User: The target is UPF0122 protein UU142 from Ureaplasma: MLNKNKRWYLIALYDIYQGLLTTKQCEYFNLHYFKDLSFSEIAELKEISKSAISDCLNKVCDQLLKYEQALLIYEKNKKRNDLYTLINDSELVKKLKDI

The starting nanobody, numbered sequentially along its chain, is: QVQLQESGGGLVQAGGSLRLSCAASERISSFFAMGWYRQAPGKEREFVATIFVTGSTDYADSVKGRFTISRDNAKNTVYLQMNSLKPEDTAVYYCAAMDLDDDSDEAYWGQGTQVTVSS

Here is the predicted structure of the unmutated complex.
């Protein structure tokens, strides 16, 4: 139950901020959060320690949270989408979503 | 260990309001998320609301627009304001916290507070 909320929210932030991460950070995130590999499976695949994977992914997730705390892109998009439901002009809404 | 203590439950008539509180033994800003779950007799525990460390919130569809989760970091407390209560909201309400640095799926849970909504 709580793990679904953690994965869902981190994936949402990753969709926004992945361009600010290194290629290696994205690879580990993808392996764990999209391919569902455990830390042990990634450690075996990449021939590094489980603690190294854990440290890397914790730092990636901490970075994603810090980016959102500073930039608020996710939260502002959520507020805009709520406001769009109040606009009766579908062409204007379509243009606003493209900004 | 992290301890979570819920309060504010009770008996209320349909249409009424209650505010639940969850006091944490540690700084709540260090958790990835805190939230509320509920369990009615004979049913599975279900998600109610969550507040992330970023301040973002999420709600179950069944409570959206009626319930509001909020927090006070200085008091280490998370709140659930429950308005327009219905008999189907009757349940034990549990506070939960999830740590970012935990590599397991486990969360910290409170002991629960009973909410009973009479028709």
């Amino acid at each position: 139950m709580l793990n679904k909320n953690k994965r869902w929210y981190l994936i949402a932030l990753y969709d926004i901020y992945q361009g600010l991460l290194t290629t290696k950070q994205c690879e580990y995130f993808n392996l764990h959060y999209f391919k569902d590999l455990s830390f042990s499976e990634i450690a075996e695949l990449k021939e590094i320690s489980k603690s190294a994977i854990s440290d890397c992914l914790n730092k990636v997730c901490d970075q994603l949270l810090k980016y959102e705390q500073a930039l608020l892109i996710y939260e502002k998009n959520k507020k805009r989408n709520d406001l769009y439901t109040l606009i009766n002009d579908s062409e204007l809404v379509k243009k606003l979503k493209d900004i | 260990q992290v301890q979570l203590q819920e309060s504010g439950g009770g008996l209320v008539q349909a249409g009424g309001s209650l505010r639940l509180s969850c006091a944490a033994s540690e700084r709540i800003s260090s958790f990835f998320a805190m939230g509320w779950y509920r369990q009615a007799p004979g049913k599975e525990r279900e998600f109610v609301a969550t507040i992330f460390v970023t301040g973002s919130t999420d709600y179950a569809d069944s409570v959206k627009g009626r319930f509001t989760i909020s927090r006070d970091n200085a008091k280490n407390t998370v709140y659930l304001q429950m308005n327009s209560l219905k008999p189907e909201d009757t349940a034990v309400y549990y506070c939960a916290a999830m740590d970012l640095d935990d590599d397991s799926d486990e969360a910290y849970w409170g002991q629960g507070t009973q909410v009973t909504v009479s028709s």

Every structure and outcome here reflects a computed picture of the interface rather than a laboratory measurement.

The first design makes M98F and L100D in CDR3. M98 lies against the target's L2, N3 and K6, while L100 touches C61 and L65 and has a backbone hydrogen bond to K6. What happens?

Model: It is predicted to bind worse, so the start remains the best design so far. F98 keeps only the target's N3. D100 retains the backbone bond but loses the hydrophobic contacts and sits near the target's D62. Repulsion between these acids plausibly contributes, though either substitution could be responsible.

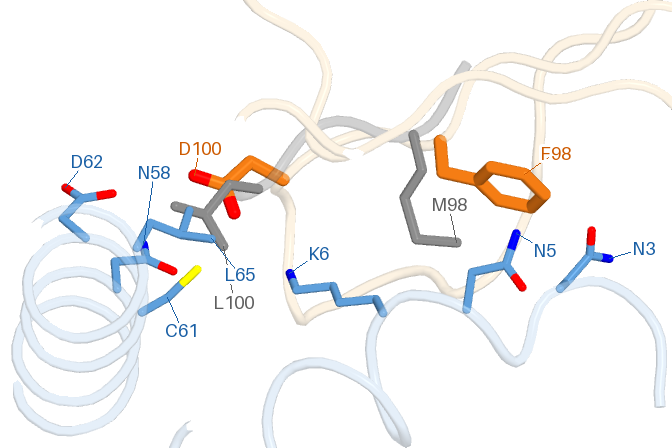
M98F and L100D near the target's N3, K6 and D62, with old side chains gray, new ones orange and target residues blue. In every panel, a dashed line is a polar contact in that particular model; the text counts only contacts that most of the models share.

User: What about M98L and L100R at those positions, plus V53I in CDR2, where valine touches the target's L65?

Model: Together they are predicted to boost binding, making this the best design so far. I53 still meets the target's L65, and L98 contacts L2 and K6. R100 trades leucine's contacts for a salt bridge with the target's D62. Opposite charges may help there, but no single substitution can take the credit.

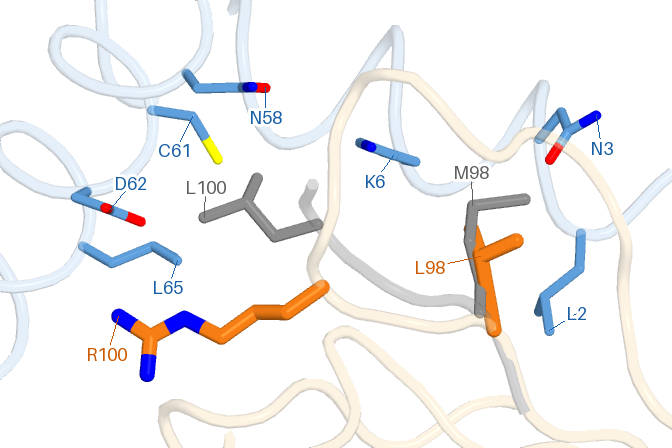
M98L and L100R with the target's L2, K6, D62 and L65.

User: Carrying those three forward, the next design adds F32L and D99N. F32 in CDR1 rests against the target's K6, Y9, L10 and L65, while D99 in CDR3 only grazes K6.

Model: This design is predicted to bind far worse. It has no reliable placement on the target, so its contacts cannot be read. Leucine may fill the hydrophobic site less well than an aromatic ring, although D99N could also matter.

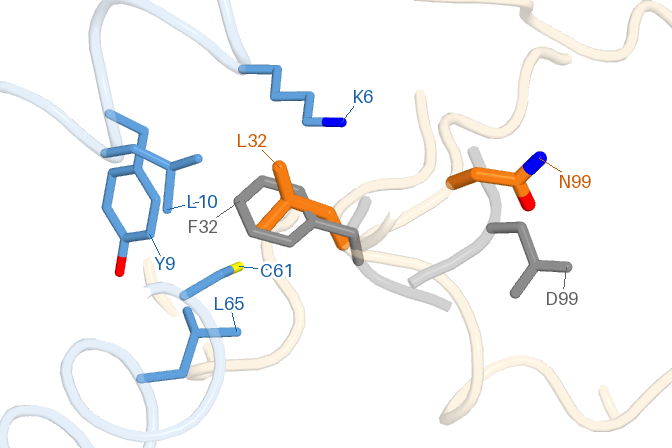
F32L and D99N with the target's K6, Y9, L10 and L65.

User: In the best design so far, D103 of CDR3 hydrogen-bonds to the target's S54. What does D103E do?

Model: Predicted binding is about the same, and D103 stays. The longer glutamate leans on the target's F39 instead, and the binder's D101 gains a backbone hydrogen bond to K6. The gains and the loss may roughly cancel.

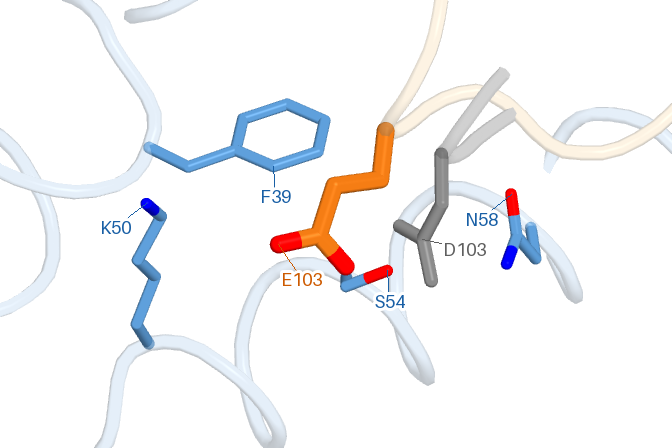
D103E with the target's F39, K50, S54 and N58.

User: How about F52H and D102P? F52 in CDR2 contacts the target's N5, W8 and Y9, and D102 in CDR3 forms a salt bridge with K6.

Model: The pair is predicted to diminish binding sharply. H52 keeps only the target's Y9, while P102 gives up the salt bridge to lie against the target's L57, N58 and C61. Neighboring contacts shift too: the binder's D58 leaves W8 and pairs with K78. The smaller, more polar histidine probably covers the aromatic patch poorly, but proline could also constrain the loop.

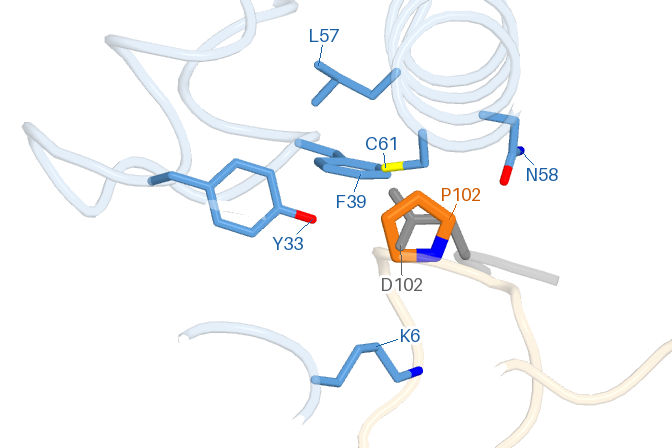
D102P with the target's K6, L57, N58 and C61.

User: Next come F32I, S56Y and L98E. F32 occupies its site by the target's Y9 and L10, S56 in CDR2 touches Y9 and hydrogen-bonds to E75, and L98 meets L2 and K6.

Model: Predicted binding hardly changes, so none is kept. I32 loses the target's Y9, while Y56 spreads across Y9, Y74, E75 and K78. E98 hydrogen-bonds to the target's N5 and to the backbone of N5 and K6. These new bonds might offset a loss at position 32.

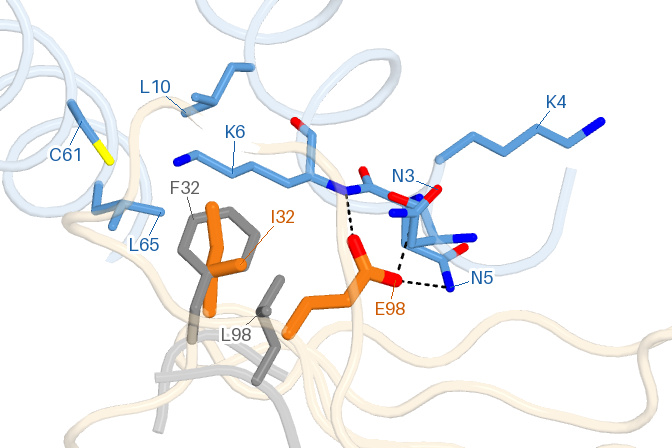
F32I and L98E with the target's N3, N5, K6 and L10.

User: And F32I and S56Y at the same sites, with L98 left in place?

Model: That design is predicted to bind far worse. I32 again misses the target's Y9, and although Y56 now reaches W8, the binder's F52 and D58 both lose it. The only difference from the previous design is L98E, so glutamate appears to compensate in this setting, perhaps through its hydrogen bonds.

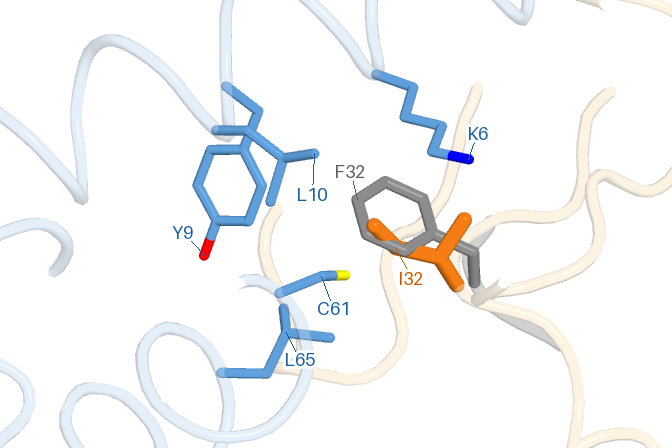
F32I with the target's K6, Y9, L10 and L65.

User: What if F32I comes with S56L, replacing the serine that bonds to the target's E75?

Model: Binding is predicted to diminish greatly, and no dependable complex emerges. Leucine cannot make serine's side-chain hydrogen bond, but the feature shared with the previous design is the missing ring at binder position 32.

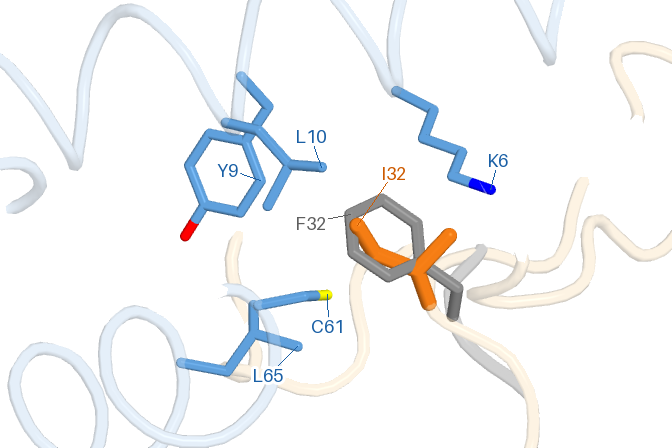
F32I with the target's Y9, L10, C61 and L65.

User: The binder's I53 touches the target's L65. How does I53W fare alone?

Model: It is predicted to bind far worse, with its position on the target left uncertain. Valine and isoleucine both fit here, so tryptophan is probably too bulky for the space beside L65.

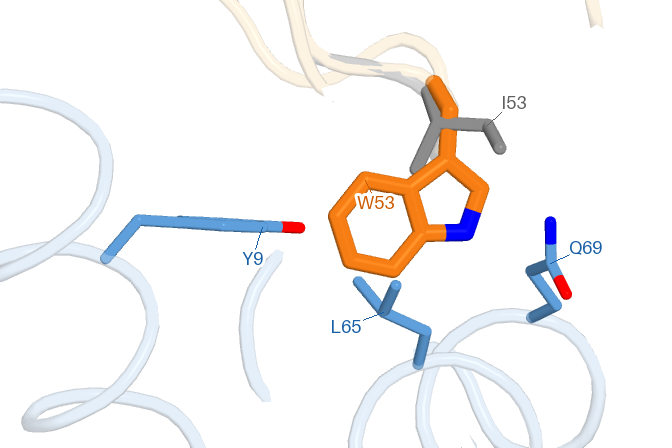
I53W laid onto the earlier design's pose, with the target's Y9, L65 and Q69.

User: Another design makes A33L and R100L. The binder's A33, in CDR1, just brushes the target's L2, and R100 has its salt bridge to D62.

Model: This one is predicted to bind better and becomes the best design so far. L33 reaches the target's L2, N5 and K6. In the binder's framework, W109 gains contact with L2, while Y37 loses a hydrogen bond to that residue's backbone. L100 only skims the target's K6 and L65, so the salt bridge is dispensable here. Better filling at position 33 is a likely reason, though it is not tested alone.

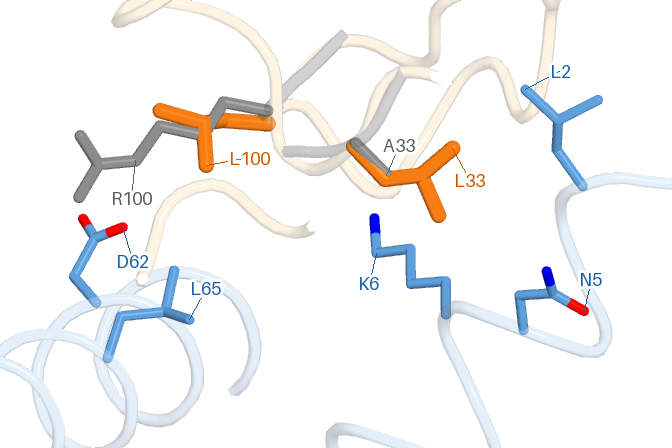
A33L and R100L with the target's L2, N5, K6 and D62.

User: With both carried forward, the binder's D103 still hydrogen-bonds to the target's S54. What does D103E do now?

Model: It leaves predicted binding essentially level and is not kept. E103 holds the bond to the target's S54 and also touches F39. The position seems to accept either length of acid.

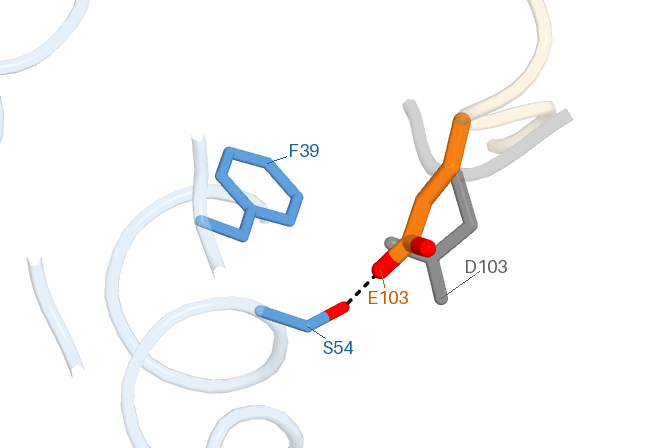
D103E with the target's F39 and S54.

User: What about F32N and A96E? F32 now contacts the target's C61 as well as K6, Y9, L10 and L65, and A96 in CDR3 touches L2.

Model: The design is predicted to bind far worse, and it sits differently on the target. N32 makes only glancing contact with the target's C61, D62 and L65, and E96 finds no consistent partner. Both substitutions put polar groups where hydrophobic surfaces meet, so either could upset the fit.

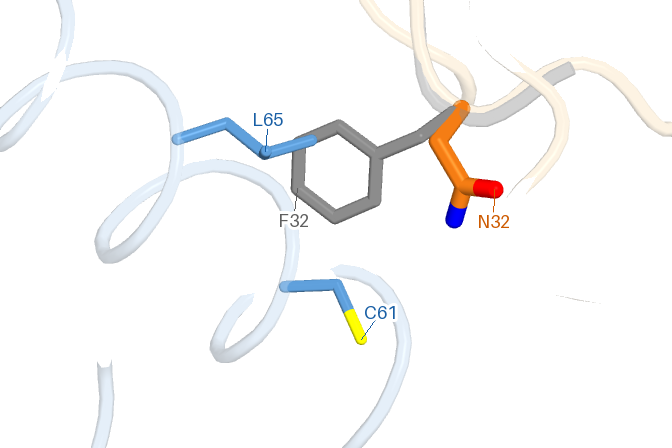
F32N with the target's C61 and L65, the old binder laid onto the new pose.

User: Suppose F32I is combined with D58R and D101A. The binder's D58, in CDR2, lies against the target's W8, and D101 lightly touches the target's K6 and N58.

Model: These are predicted to diminish binding severely. Without a trustworthy arrangement of the two proteins, contacts cannot explain why. Losing the F32 ring is a recurring suspect, and the charge reversal may add to the cost.

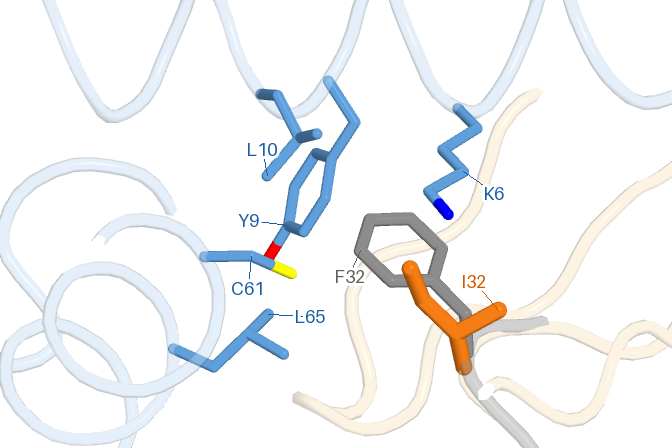
F32I laid onto the earlier design's pose, with the target's K6, Y9, L10 and L65.

User: And S56Y with D103Q? S56 touches the target's Y9 and bonds to E75, while D103 bonds to the target's S54.

Model: Predicted binding is about unchanged, so neither is adopted. Q103 preserves the bond to the target's S54. Y56 covers the target's Y9, Y74, E75 and K78, but the hydrogen bond to E75 goes, as does the backbone bond from the binder's T57 to K78. This looks like an even trade, and it points toward F32I as the main liability in the earlier pairing with S56Y.

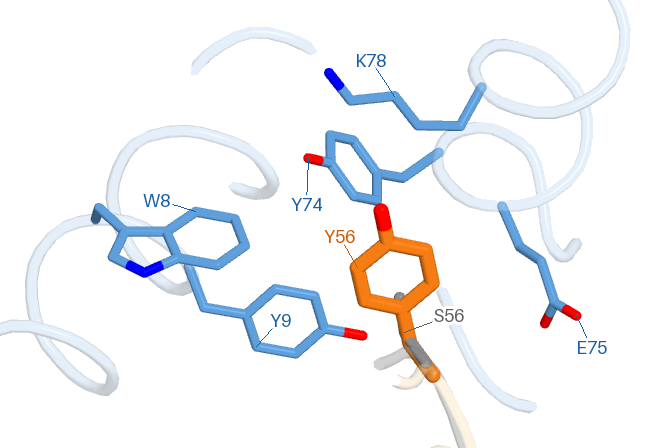
S56Y with the target's Y9, Y74, E75 and K78.

User: Now take F32I, I53S and D58N. The binder's F32 and I53 share the target's L65, and its D58 touches W8.

Model: The combination is predicted to bind far worse and yields no interface clear enough to interpret. Shrinking both side chains around the target's L65 may remove too much hydrophobic contact, but the three effects cannot be separated.

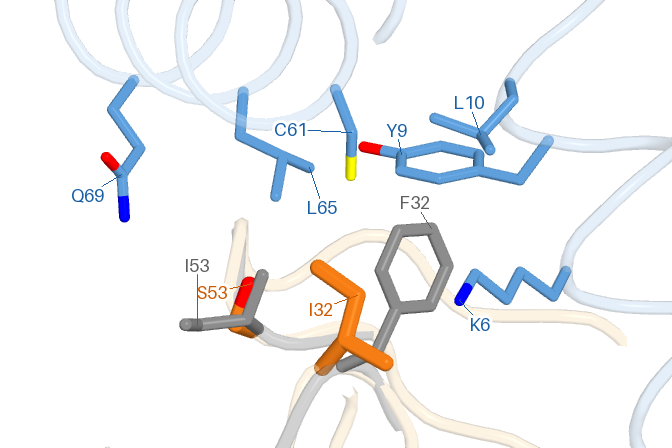
F32I and I53S laid onto the earlier design's pose, with the target's Y9, L10, L65 and Q69.

User: What of F32L and I53W at those two sites, plus E106V in CDR3, where glutamate has no lasting target contact?

Model: They are predicted to diminish binding steeply, with no settled placement. I53W is already very costly alone in an earlier background and may be enough to explain this. Little can be concluded about E106V.

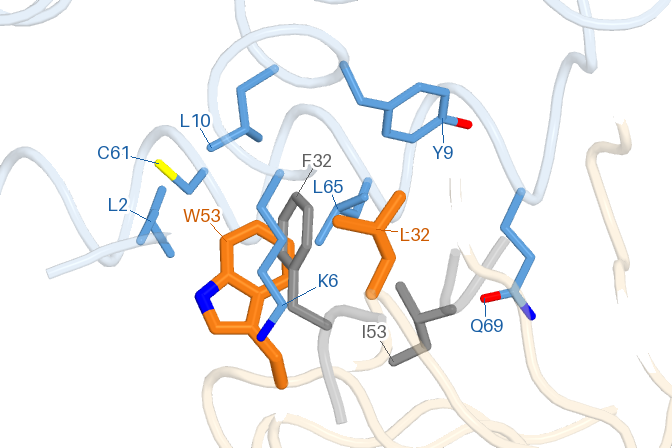
F32L and I53W with the target's Y9, L10, L65 and Q69.

User: The binder's D102 forms a salt bridge with the target's K6 and a hydrogen bond with the target's Y33. What happens with D102V?

Model: It is predicted to boost binding and is kept. V102 nestles against the target's F39, L57, N58 and C61, with a backbone hydrogen bond to N58. The binder's D99, L100 and D101 also gain backbone hydrogen bonds to K6. Covering this largely hydrophobic patch while K6 finds other partners probably outweighs the lost bonds. Proline reaches much the same patch, so that earlier loss may stem from F52H or from proline's rigidity.

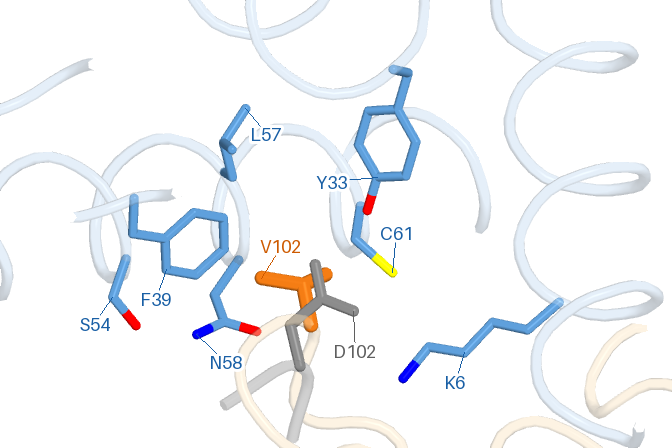
D102V with the target's K6, Y33, F39, L57, N58 and C61.

User: Which design is best overall?

Model: The one carrying A33L, V53I, M98L and D102V, with position 100 back at its starting leucine. It is predicted to bind far better than the start, with a confidently modelled interface.

Its sequence is: QVQLQESGGGLVQAGGSLRLSCAASERISSFFLMGWYRQAPGKEREFVATIFITGSTDYADSVKGRFTISRDNAKNTVYLQMNSLKPEDTAVYYCAALDLDVDSDEAYWGQGTQVTVSS

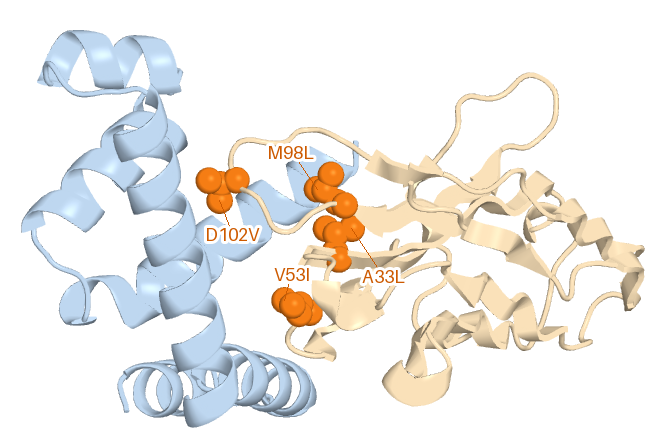
The whole final complex, with the target pale blue, the binder pale orange and side chains that differ from the start as orange spheres.

User: What does this target want from a binder?

Model: The predictions favor well-fitted hydrophobic side chains against its helices. The binder's F32 appears central, beside the target's K6, Y9, L10, C61 and L65: every design replacing it is predicted to bind far worse, except the one with L98E. In CDR2, they favor phenylalanine at 52 against the target's W8 and Y9, and a modest branched residue at 53 against L65.

Leucines at binder positions 33 and 98 cover the target's L2 and K6, although neither is tested alone. The clearest single gain is valine at 102, with the nearby loop backbone bonding to K6. Positions 56 and 103 seem more tolerant, accepting serine or tyrosine, and aspartate, glutamate or glutamine, respectively.

The predictions argue against tryptophan at binder position 53 and against smaller or polar residues at 32. More tentatively, because these come only in combinations, they disfavor histidine at 52 and an acid at 96 or at 100, where it approaches the target's D62.